The target is an S-adenosyl-L-methionine hydroxide adenosyltransferase C-terminal domain-containing protein from a Chloroflexota bacterium: MGFPLTDFGEVITSVTTLPLPQPYQAADGSVVGHIIHIDSFGNLITDIKSNDLPQARQAITIEAGEQLIFGLSRTYAEGSGLLALIGSDGYLEIALKEGNASVFLDAQVGDEVRIR

The starting binder is a nanobody: QVQLQESGGGLVMTGGSLRLSCAVSGRTSDILVLAWFRQAPGKEREFVSGMVVDNGRTYSADSVKDRFTISRDKTKNTVYLQMNSLKPEDTAVYYCAATGEKQVISIRNKGDYDYWGQGTQVTVSS

In silico complex, binder last:
């Protein structure tokens, strides 16, 4: 949220911002985040930052739709099929090697992604 | 290796209930997902219900989600399928299945499961 611009001497009204969906920790200990953007390749960009991940990253499970991804990849070139990685902006992304993750998962912006 | 042994099948009347059991033995620490599948005569084996071992999250086919419940007894290494409000179309051989270690599992896809039991027959009569 940025500061409002004042164009005359009128008092700037405070912007009451409703909370945007943010990652949260569910009662079962999982981190719940959401898809916030789907890029031109069909990759899913989430609101989950690397700092939101459990400290034991190699044992994490990512749930997206009906797919379970076990562990993070370092690059888009690793593995086969569906993969999860931390993108250059520091957010968790989900991609389909040689394919379109958004189509494969029938995913939309706002959909949940769970991490345990 | 993992071994799975189903039990609890049988004949039951429409509207009745039945609980299937699957004893899980062998190298159980490698199992990521446990699931039930079923196969009716002349049809492909289809997903019924599954569970992620580490966190207990469950998934069920739409046709059974309000009637069947998967559960697990960690102390006995046994997974169960509680089947309520049974219908003739639930008649099938029911299989217990498990995945080993792998990077991605599509929980509903029979091809992602490495270990299978021998199956137990469930027959629902009118």
């Amino acid at each position: 949220m940025g500061f409002p611009l004042t164009d005359f001497g009128e008092v700037i009204t405070s912007v009451t911002t409703l909370p945007l969906p943010q990652p949260y920790q569910a009662a079962d200990g999982s981190v719940v985040g959401h898809i916030i953007h789907i890029d031109s390749f069909g990759n899913l960009i989430t609101d989950i930052k690397s700092n939101d991940l459990p400290q034991a990253r190699q044992a994490i499970t990512i749930e997206a739709g009906e797919q379970l991804i076990f562990g993070l990849s370092r690059t888009y070139a690793e593995g086969s099929g569906l993969l999860a990685l931390i993108g250059s902006d520091g957010y968790l992304e989900i991609a389909l090697k040689e394919g379109n993750a958004s189509v494969f998962l029938d995913a939309q912006v706002g959909d949940e992604v769970r991490i345990r | 290796q993992v071994q799975l042994q189903e039990s609890g099948g049988g004949l039951v009347m429409t509207g009745g209930s039945l609980r299937l059991s699957c004893a899980v033995s062998g190298r159980t620490s490698d199992i990521l997902v446990l699931a039930w599948f079923r196969q009716a005569p002349g049809k492909e084996r289809e997903f019924v219900s599954g569970m992620v071992v580490d966190n207990g999250r469950t998934y069920s086919a739409d046709s059974v989600k309000d009637r069947f419940t998967i559960s697990r007894d960690k102390t006995k290494n046994t997974v169960y399928l509680q089947m309520n409000s049974l219908k003739p179309e639930d008649t099938a051989v029911y299989y217990c299945a498990a995945t080993g270690e792998k990077q991605v599992i599509s929980i509903r896809n029979k091809g992602d499961y490495d270990y299978w039991g021998q199956g137990t027959q469930v027959t629902v009569s009118s």

The site comprises the target's strand residues Ser30, Glu63, Gln67, Leu68, Ile69, Phe70, Leu82, Arg114 and Arg116, and its loop residues Asp28, Glu66, Gly79 and Ser80. Numbering is sequential along each chain, not by an antibody scheme. All structures and outcomes here are model predictions, untested by experiment. Each trial makes substitutions in the incumbent, the best binder so far, and is compared with it.

Problem. What do Y59L in CDR2 and R108L in CDR3 do to the starting design?

Solution. The modelled interface deteriorates sharply, and the variant cannot be placed reliably. In the incumbent, Tyr59 hydrogen-bonds to target Glu63 and Arg108 forms a salt bridge with target Glu66. Leucine can do neither, which may leave these acids without partners.

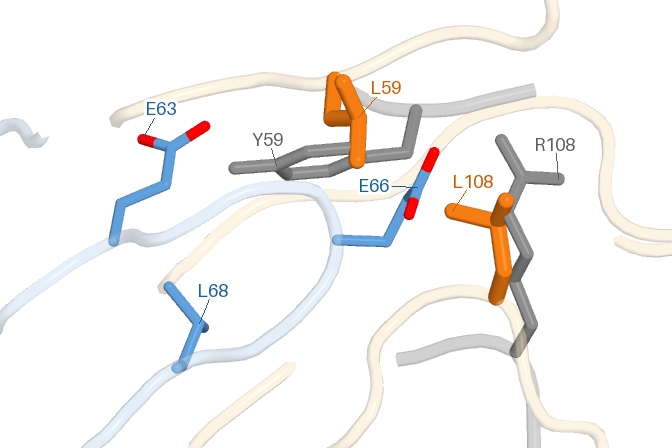
Y59L and R108L near target Glu63, Glu66 and Leu68, with old side chains gray, new ones orange and target residues blue. In every panel, a dashed line is a polar contact in that particular model; a bond that most other predictions lack is treated as absent in the text.

Problem. How does the binder fare with N55T in CDR2 and R108K?

Solution. The modelled interface improves, and this variant becomes the incumbent. Thr55 rests against target Arg116 as asparagine did, and Lys108 keeps the positive charge that pairs with target Glu66. The partners are unchanged, so the contacts do not explain the gain.

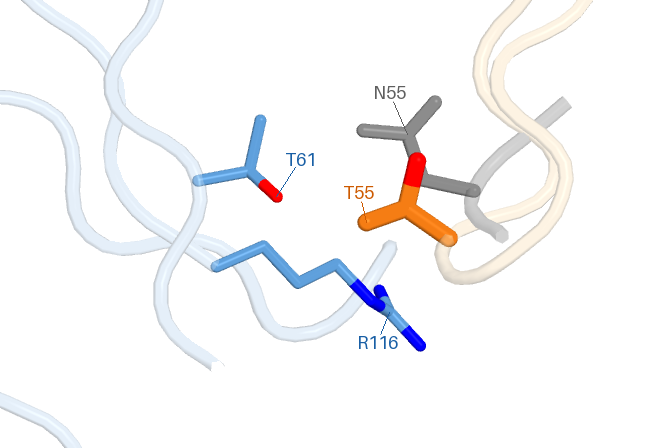
N55T beside target Thr61 and Arg116.

Problem. What follows from V33Y in CDR1, R57W in CDR2 and Q103F in CDR3?

Solution. The modelled interface deteriorates badly, leaving no trustworthy pose. Val33 only grazes target Leu68 and Phe70, Arg57 bridges to target Asp28 and Glu63, and Gln103 bonds backbone to backbone with target Phe70. Tryptophan forfeits the salt bridges, and any of the new rings might crowd the site.

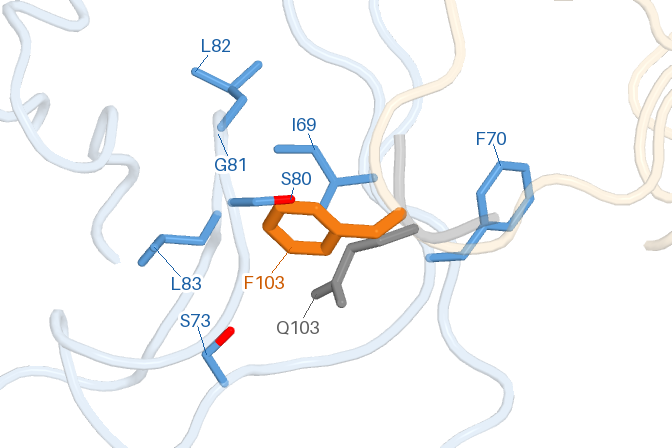
Q103F, with the variant laid onto the earlier design's pose, near target Ile69, Phe70 and Leu82.

Problem. What happens when R57N joins I105N and S106H in CDR3?

Solution. Again the modelled interface deteriorates severely, and the docking is uncertain. Besides removing the charge of Arg57, the trial puts a polar amide where Ile105 lies against target Phe70, and a ring where Ser106 hydrogen-bonds to target Gln67. Any of these could be responsible.

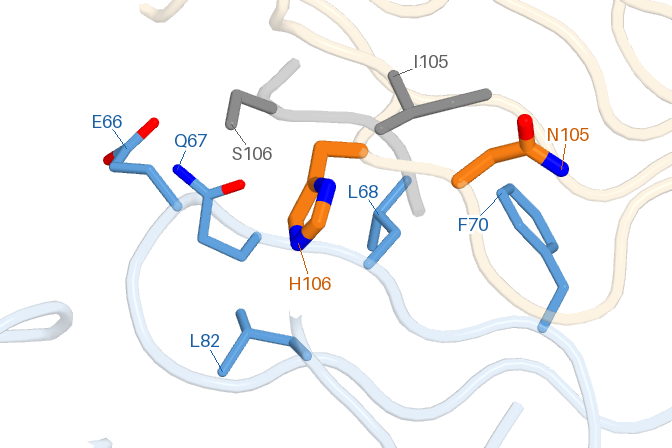
I105N and S106H near target Gln67, Leu68 and Phe70.

Problem. What is the effect of R57Q, Y59K and, in CDR3, V104M?

Solution. The modelled interface deteriorates greatly, with no dependable placement. The incumbent's Arg57 and Tyr59 both engage target Glu63, while Val104 nestles against target Ile69 and Leu82. Lysine could in principle pair with the acid, but moving the positive charge from 57 to 59 does not suffice in this combination.

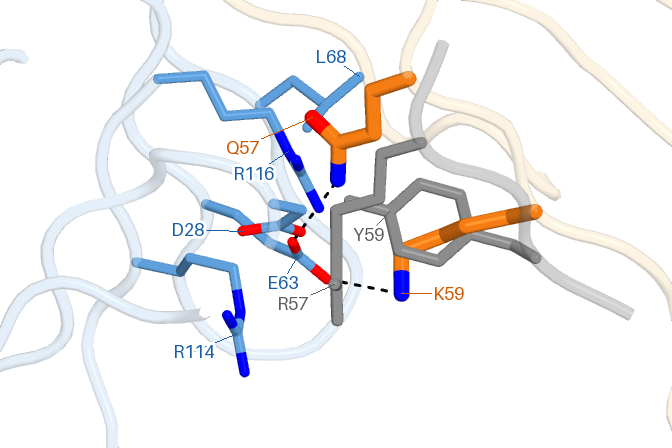
R57Q and Y59K near target Asp28, Glu63 and Arg114.

Problem. How do Y59F, S106G and I107L, the last in CDR3, compare with the incumbent?

Solution. The modelled interface holds about level, and the incumbent stays. Phe59 leans on target Glu63 without tyrosine's hydrogen bond, and Gly106 gives up the bond to target Gln67. Leu107 preserves isoleucine's backbone bond to target Glu66 and its contact with target Leu68. Neither lost hydroxyl appears essential here.

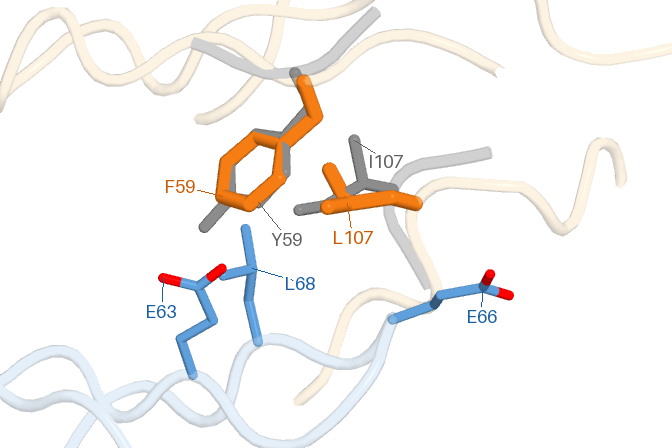
I107L and Y59F near target Glu63, Glu66 and Leu68.

Problem. What comes of Q103Y with I107F?

Solution. The modelled interface deteriorates steeply, and no pose is credible. Gln103 and Ile107 pair their backbones with target Phe70 and Glu66, as neighboring strands do in a sheet. Aromatic residues can make such bonds too, so side-chain bulk is the likelier difficulty.

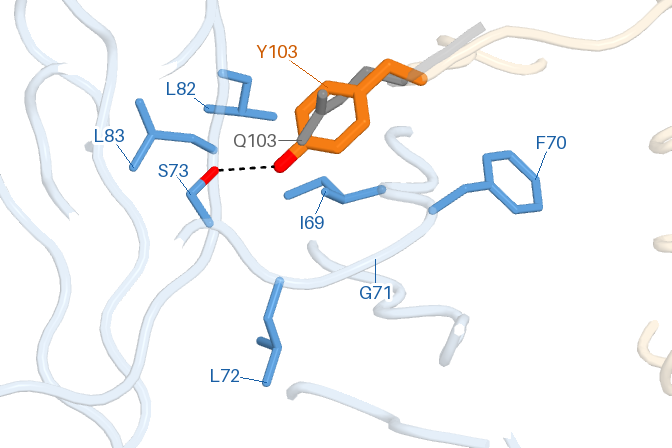
Q103Y near target Phe70, Ser73 and Leu82.

Problem. Where do Y59S and K108R leave the design?

Solution. The modelled interface deteriorates heavily, and the binder's position is unresolved. Arginine can still pair with target Glu66, as it does in the starting design, whereas serine has far less reach than tyrosine toward target Glu63. Suspicion falls on Ser59, though the reversion at 108 may contribute.

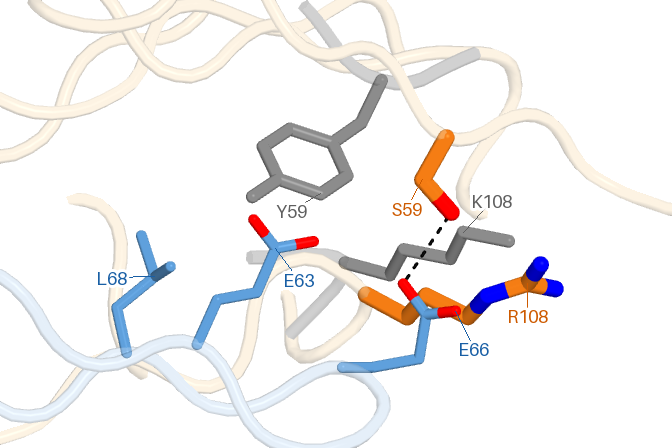
K108R and Y59S near target Glu63, Glu66 and Leu68.

Problem. What results from L32M in CDR1 with Y59V?

Solution. The modelled interface deteriorates, plainly but not drastically. Met32 takes over leucine's contact with target Phe70, while Val59 loses the bond to target Glu63 and finds no lasting partner. That vacancy is the likelier cause.

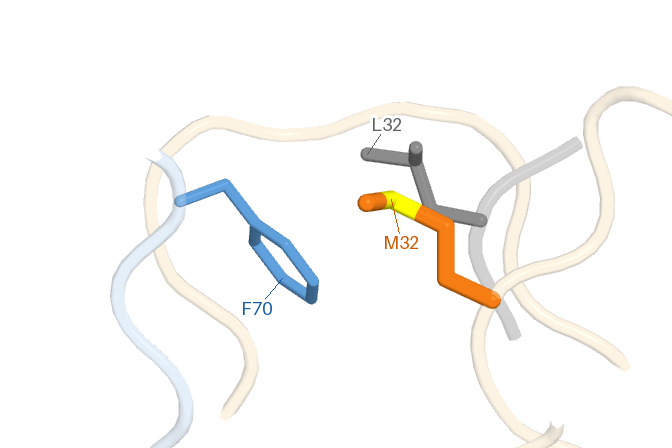
L32M beside target Phe70.

Problem. How does the design respond to L32V and I105V?

Solution. The modelled interface improves, and both valines are carried forward. Each still meets target Phe70, and Val105 retains the backbone bond to target Leu68. Elsewhere, binder Tyr59 now touches target Glu66, binder Glu101 reaches target Phe70, and binder Gln103 hydrogen-bonds to the backbone of target Ser80. Smaller nonpolar side chains may let the binder settle closer.

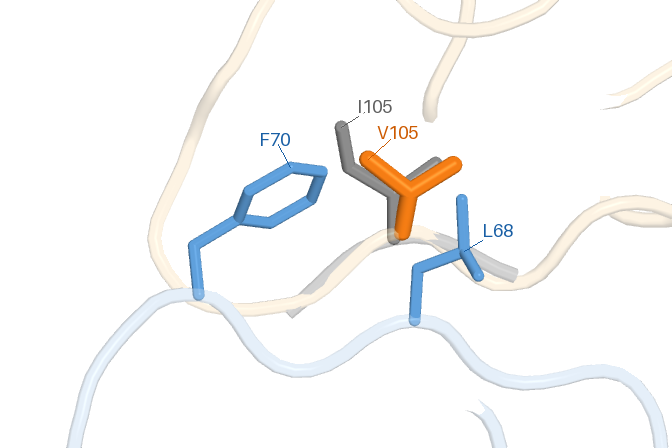
I105V beside target Leu68 and Phe70.

Problem. What do V32W, Q103Y and V104D bring?

Solution. The modelled interface deteriorates markedly, with no convincing pose. Tryptophan is much larger than the valine touching target Phe70, and tyrosine replaces the glutamine bonded to target Ser80. Aspartate puts a charge where Val104 meets the nonpolar target Leu82, which is probably costly.

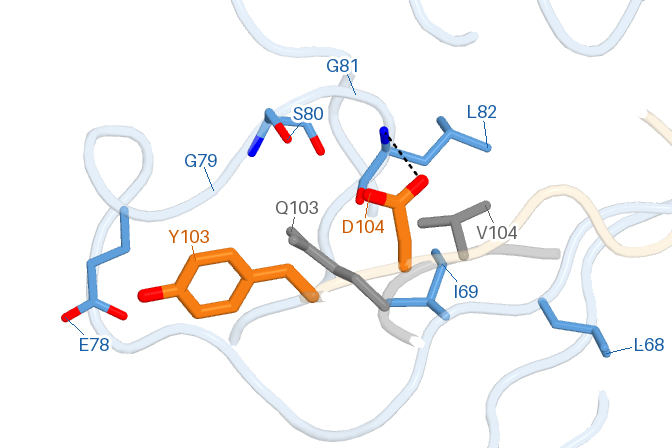
Q103Y and V104D near target Ile69, Ser80 and Leu82.

Problem. What is the outcome of R57N, K102Q in CDR3, and K108S?

Solution. The modelled interface deteriorates sharply. Asn57 leaves target Glu63 and Arg114 for target Arg116, and Ser108 offers target Glu66 a hydrogen bond in place of a salt bridge. Binder residue 102 only brushes target Phe70 either way. The lost charge pairs probably outweigh the relief of removing Arg57 from beside the like-charged target Arg114.

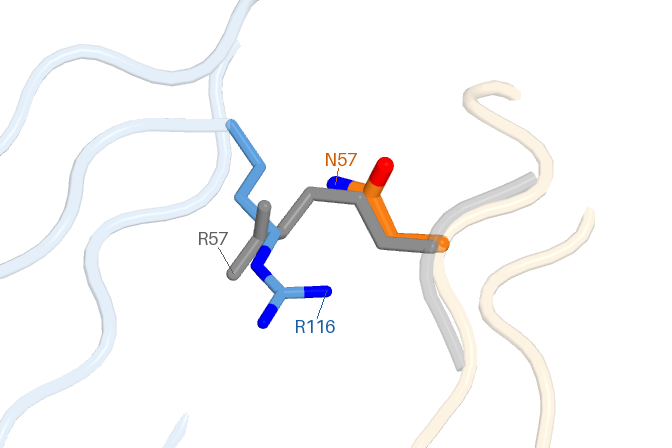
R57N near target Arg116, with the old binder laid onto the new pose.

Problem. How do Q103Y and S106Y perform together?

Solution. The modelled interface deteriorates by a wide margin. Tyr103 keeps the backbone bond to target Phe70 and trades the bond to target Ser80 for one to target Ser73, also touching target Gly79. Tyr106 lies against target Gln67 and Phe104 but loses serine's hydrogen bond. The contacts do not readily explain so large a decline.

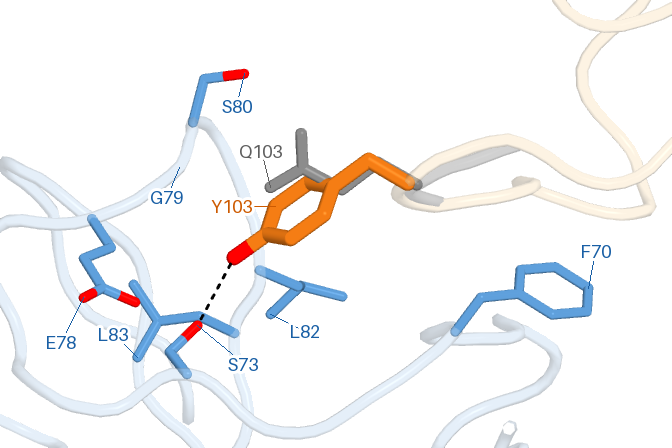
Q103Y near target Phe70, Ser73, Gly79 and Ser80.

Problem. What changes with T55I, Y59H and K108L?

Solution. The modelled interface deteriorates greatly. Ile55 still meets target Arg116. His59 keeps a hydrogen bond to target Glu63 but loses tyrosine's snug fit against both glutamates and its bond to the backbone of target Gly65. Leu108 touches target Glu66 without balancing its charge. Poorer coverage of this acidic patch is a plausible cause.

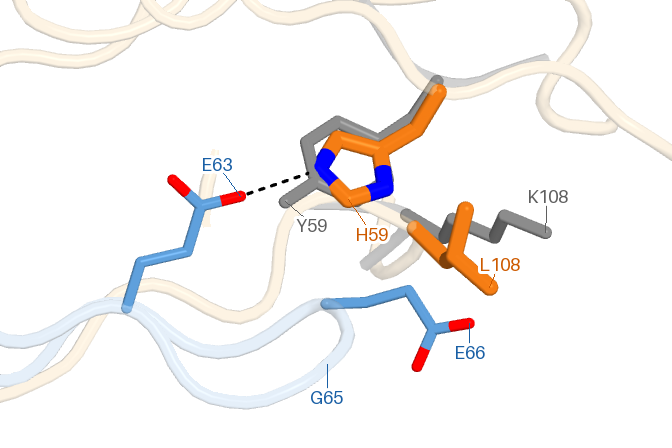
Y59H and K108L near target Glu63, Gly65 and Glu66.

Problem. What do Y59S and K108R do now that the incumbent carries Val32 and Val105?

Solution. Once more the modelled interface deteriorates severely. Arg108 maintains the salt bridge with target Glu66, and Ser59 hydrogen-bonds to that same acid but abandons target Glu63 and Gly65. Binder Gln103 also loses its bond to target Ser80. With the charge pair intact, the missing ring again looks the more important change.

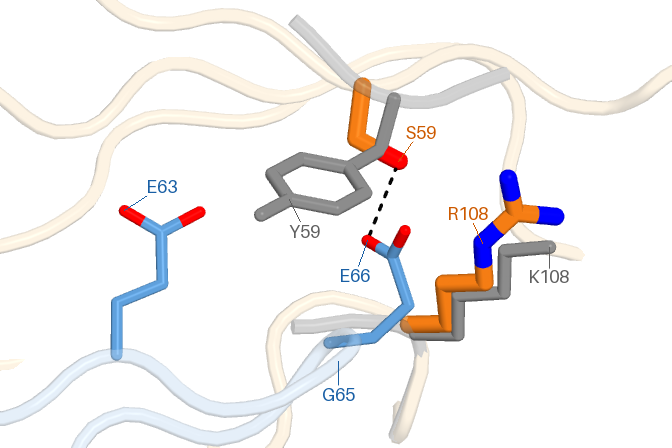
Y59S and K108R near target Glu63, Gly65 and Glu66.

Problem. What follows from V52L in CDR2 with E101K and N109D in CDR3?

Solution. The modelled interface improves greatly, and all three substitutions enter the incumbent. Leu52 keeps valine's contact with target Leu68 and extends to target Glu63. Lys101 lies against target Phe70 as glutamate did, and residue 109 has no persistent partner before or after. Leucine may fill spare room, and lysine may suit an acidic target, but no trial separates their effects.

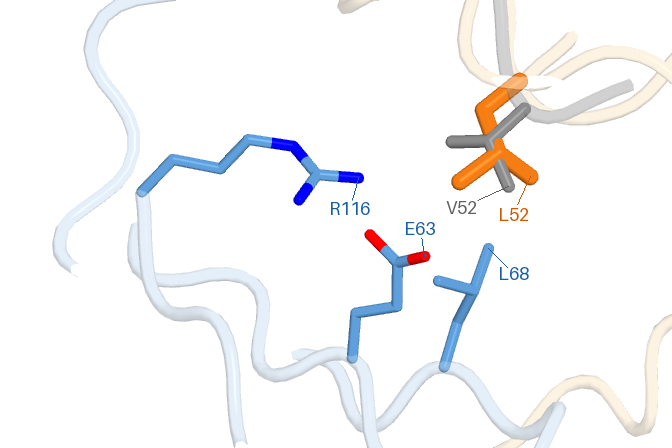
V52L near target Glu63, Leu68 and Arg116.

Problem. How do Y59D, V104Y and K108N affect the binder?

Solution. The modelled interface deteriorates steeply. Binder Tyr104 spreads beyond target Leu82 to target Ile69, Gly81 and Phe104. However, Asp59 gives up target Glu63 and brings a negative charge near target Glu66, just as Asn108 drops the salt bridge there. The resulting repulsion probably outweighs any benefit of the broader contact.

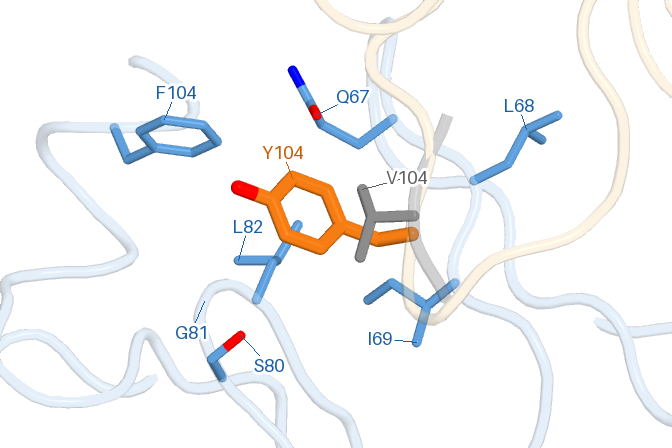
V104Y near target Ile69, Gly81, Leu82 and Phe104.

Problem. What is the result of V32T and T55V?

Solution. The modelled interface deteriorates badly. Thr32 scarcely reaches target Phe70, Val55 loses target Asp28 and only skims target Arg116, and binder Asp54 loses its salt bridge to that arginine. Valine and threonine are similar in shape, so polarity may matter: a hydroxyl is better suited to charged neighbors than to a phenyl ring.

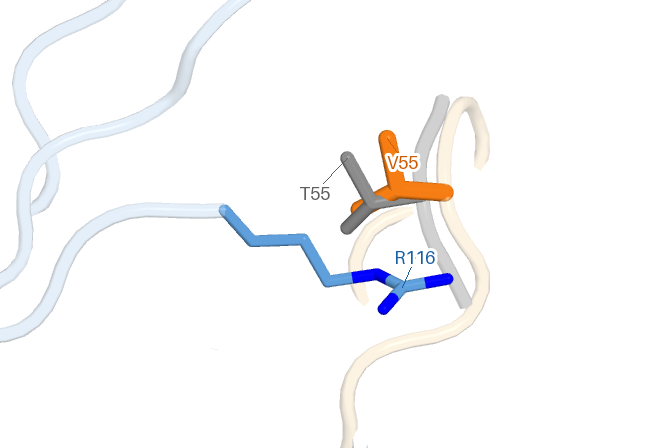
T55V near target Arg116, with the old binder laid onto the new pose.

The best design overall carries L32V, V52L, N55T, E101K, I105V, R108K and N109D. Its interface is confidently predicted and greatly improved over the start: QVQLQESGGGLVMTGGSLRLSCAVSGRTSDIVVLAWFRQAPGKEREFVSGMLVDTGRTYSADSVKDRFTISRDKTKNTVYLQMNSLKPEDTAVYYCAATGKKQVVSIKDKGDYDYWGQGTQVTVSS

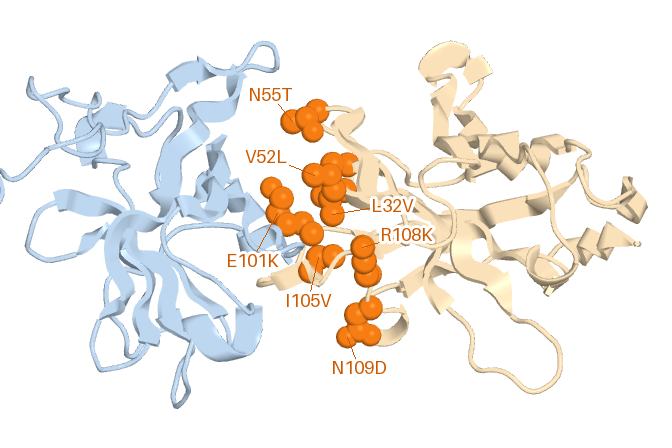
The final complex, with the target pale blue, the binder pale orange and side chains that differ from the start as orange spheres.

The predictions favor a CDR3 that runs along the target like an added strand, with Gln103, Val105 and Ile107 bonding backbone to backbone with target Phe70, Leu68 and Glu66. Modest aliphatic side chains suit the nonpolar patch: Val32 and Val105 at target Phe70, Leu52 at target Leu68, and Val104 at target Leu82. Lys101 also meets target Phe70, and small Ser106 faces target Gln67.

Around that patch, the models prefer complementary charges: Arg57 for target Glu63, Lys108 for target Glu66, and Asp54, flanked by polar Thr55, for target Arg116. Position 59 appears to need a six-membered aromatic ring, preferably tyrosine, over the glutamates.

The predictions disfavor removing the positive charge at 57 or 108, placing an acid at 59 or 104, and introducing aromatic side chains along 103 to 107. Since substitutions always come in groups, these preferences are inferences from combinations rather than effects of single residues.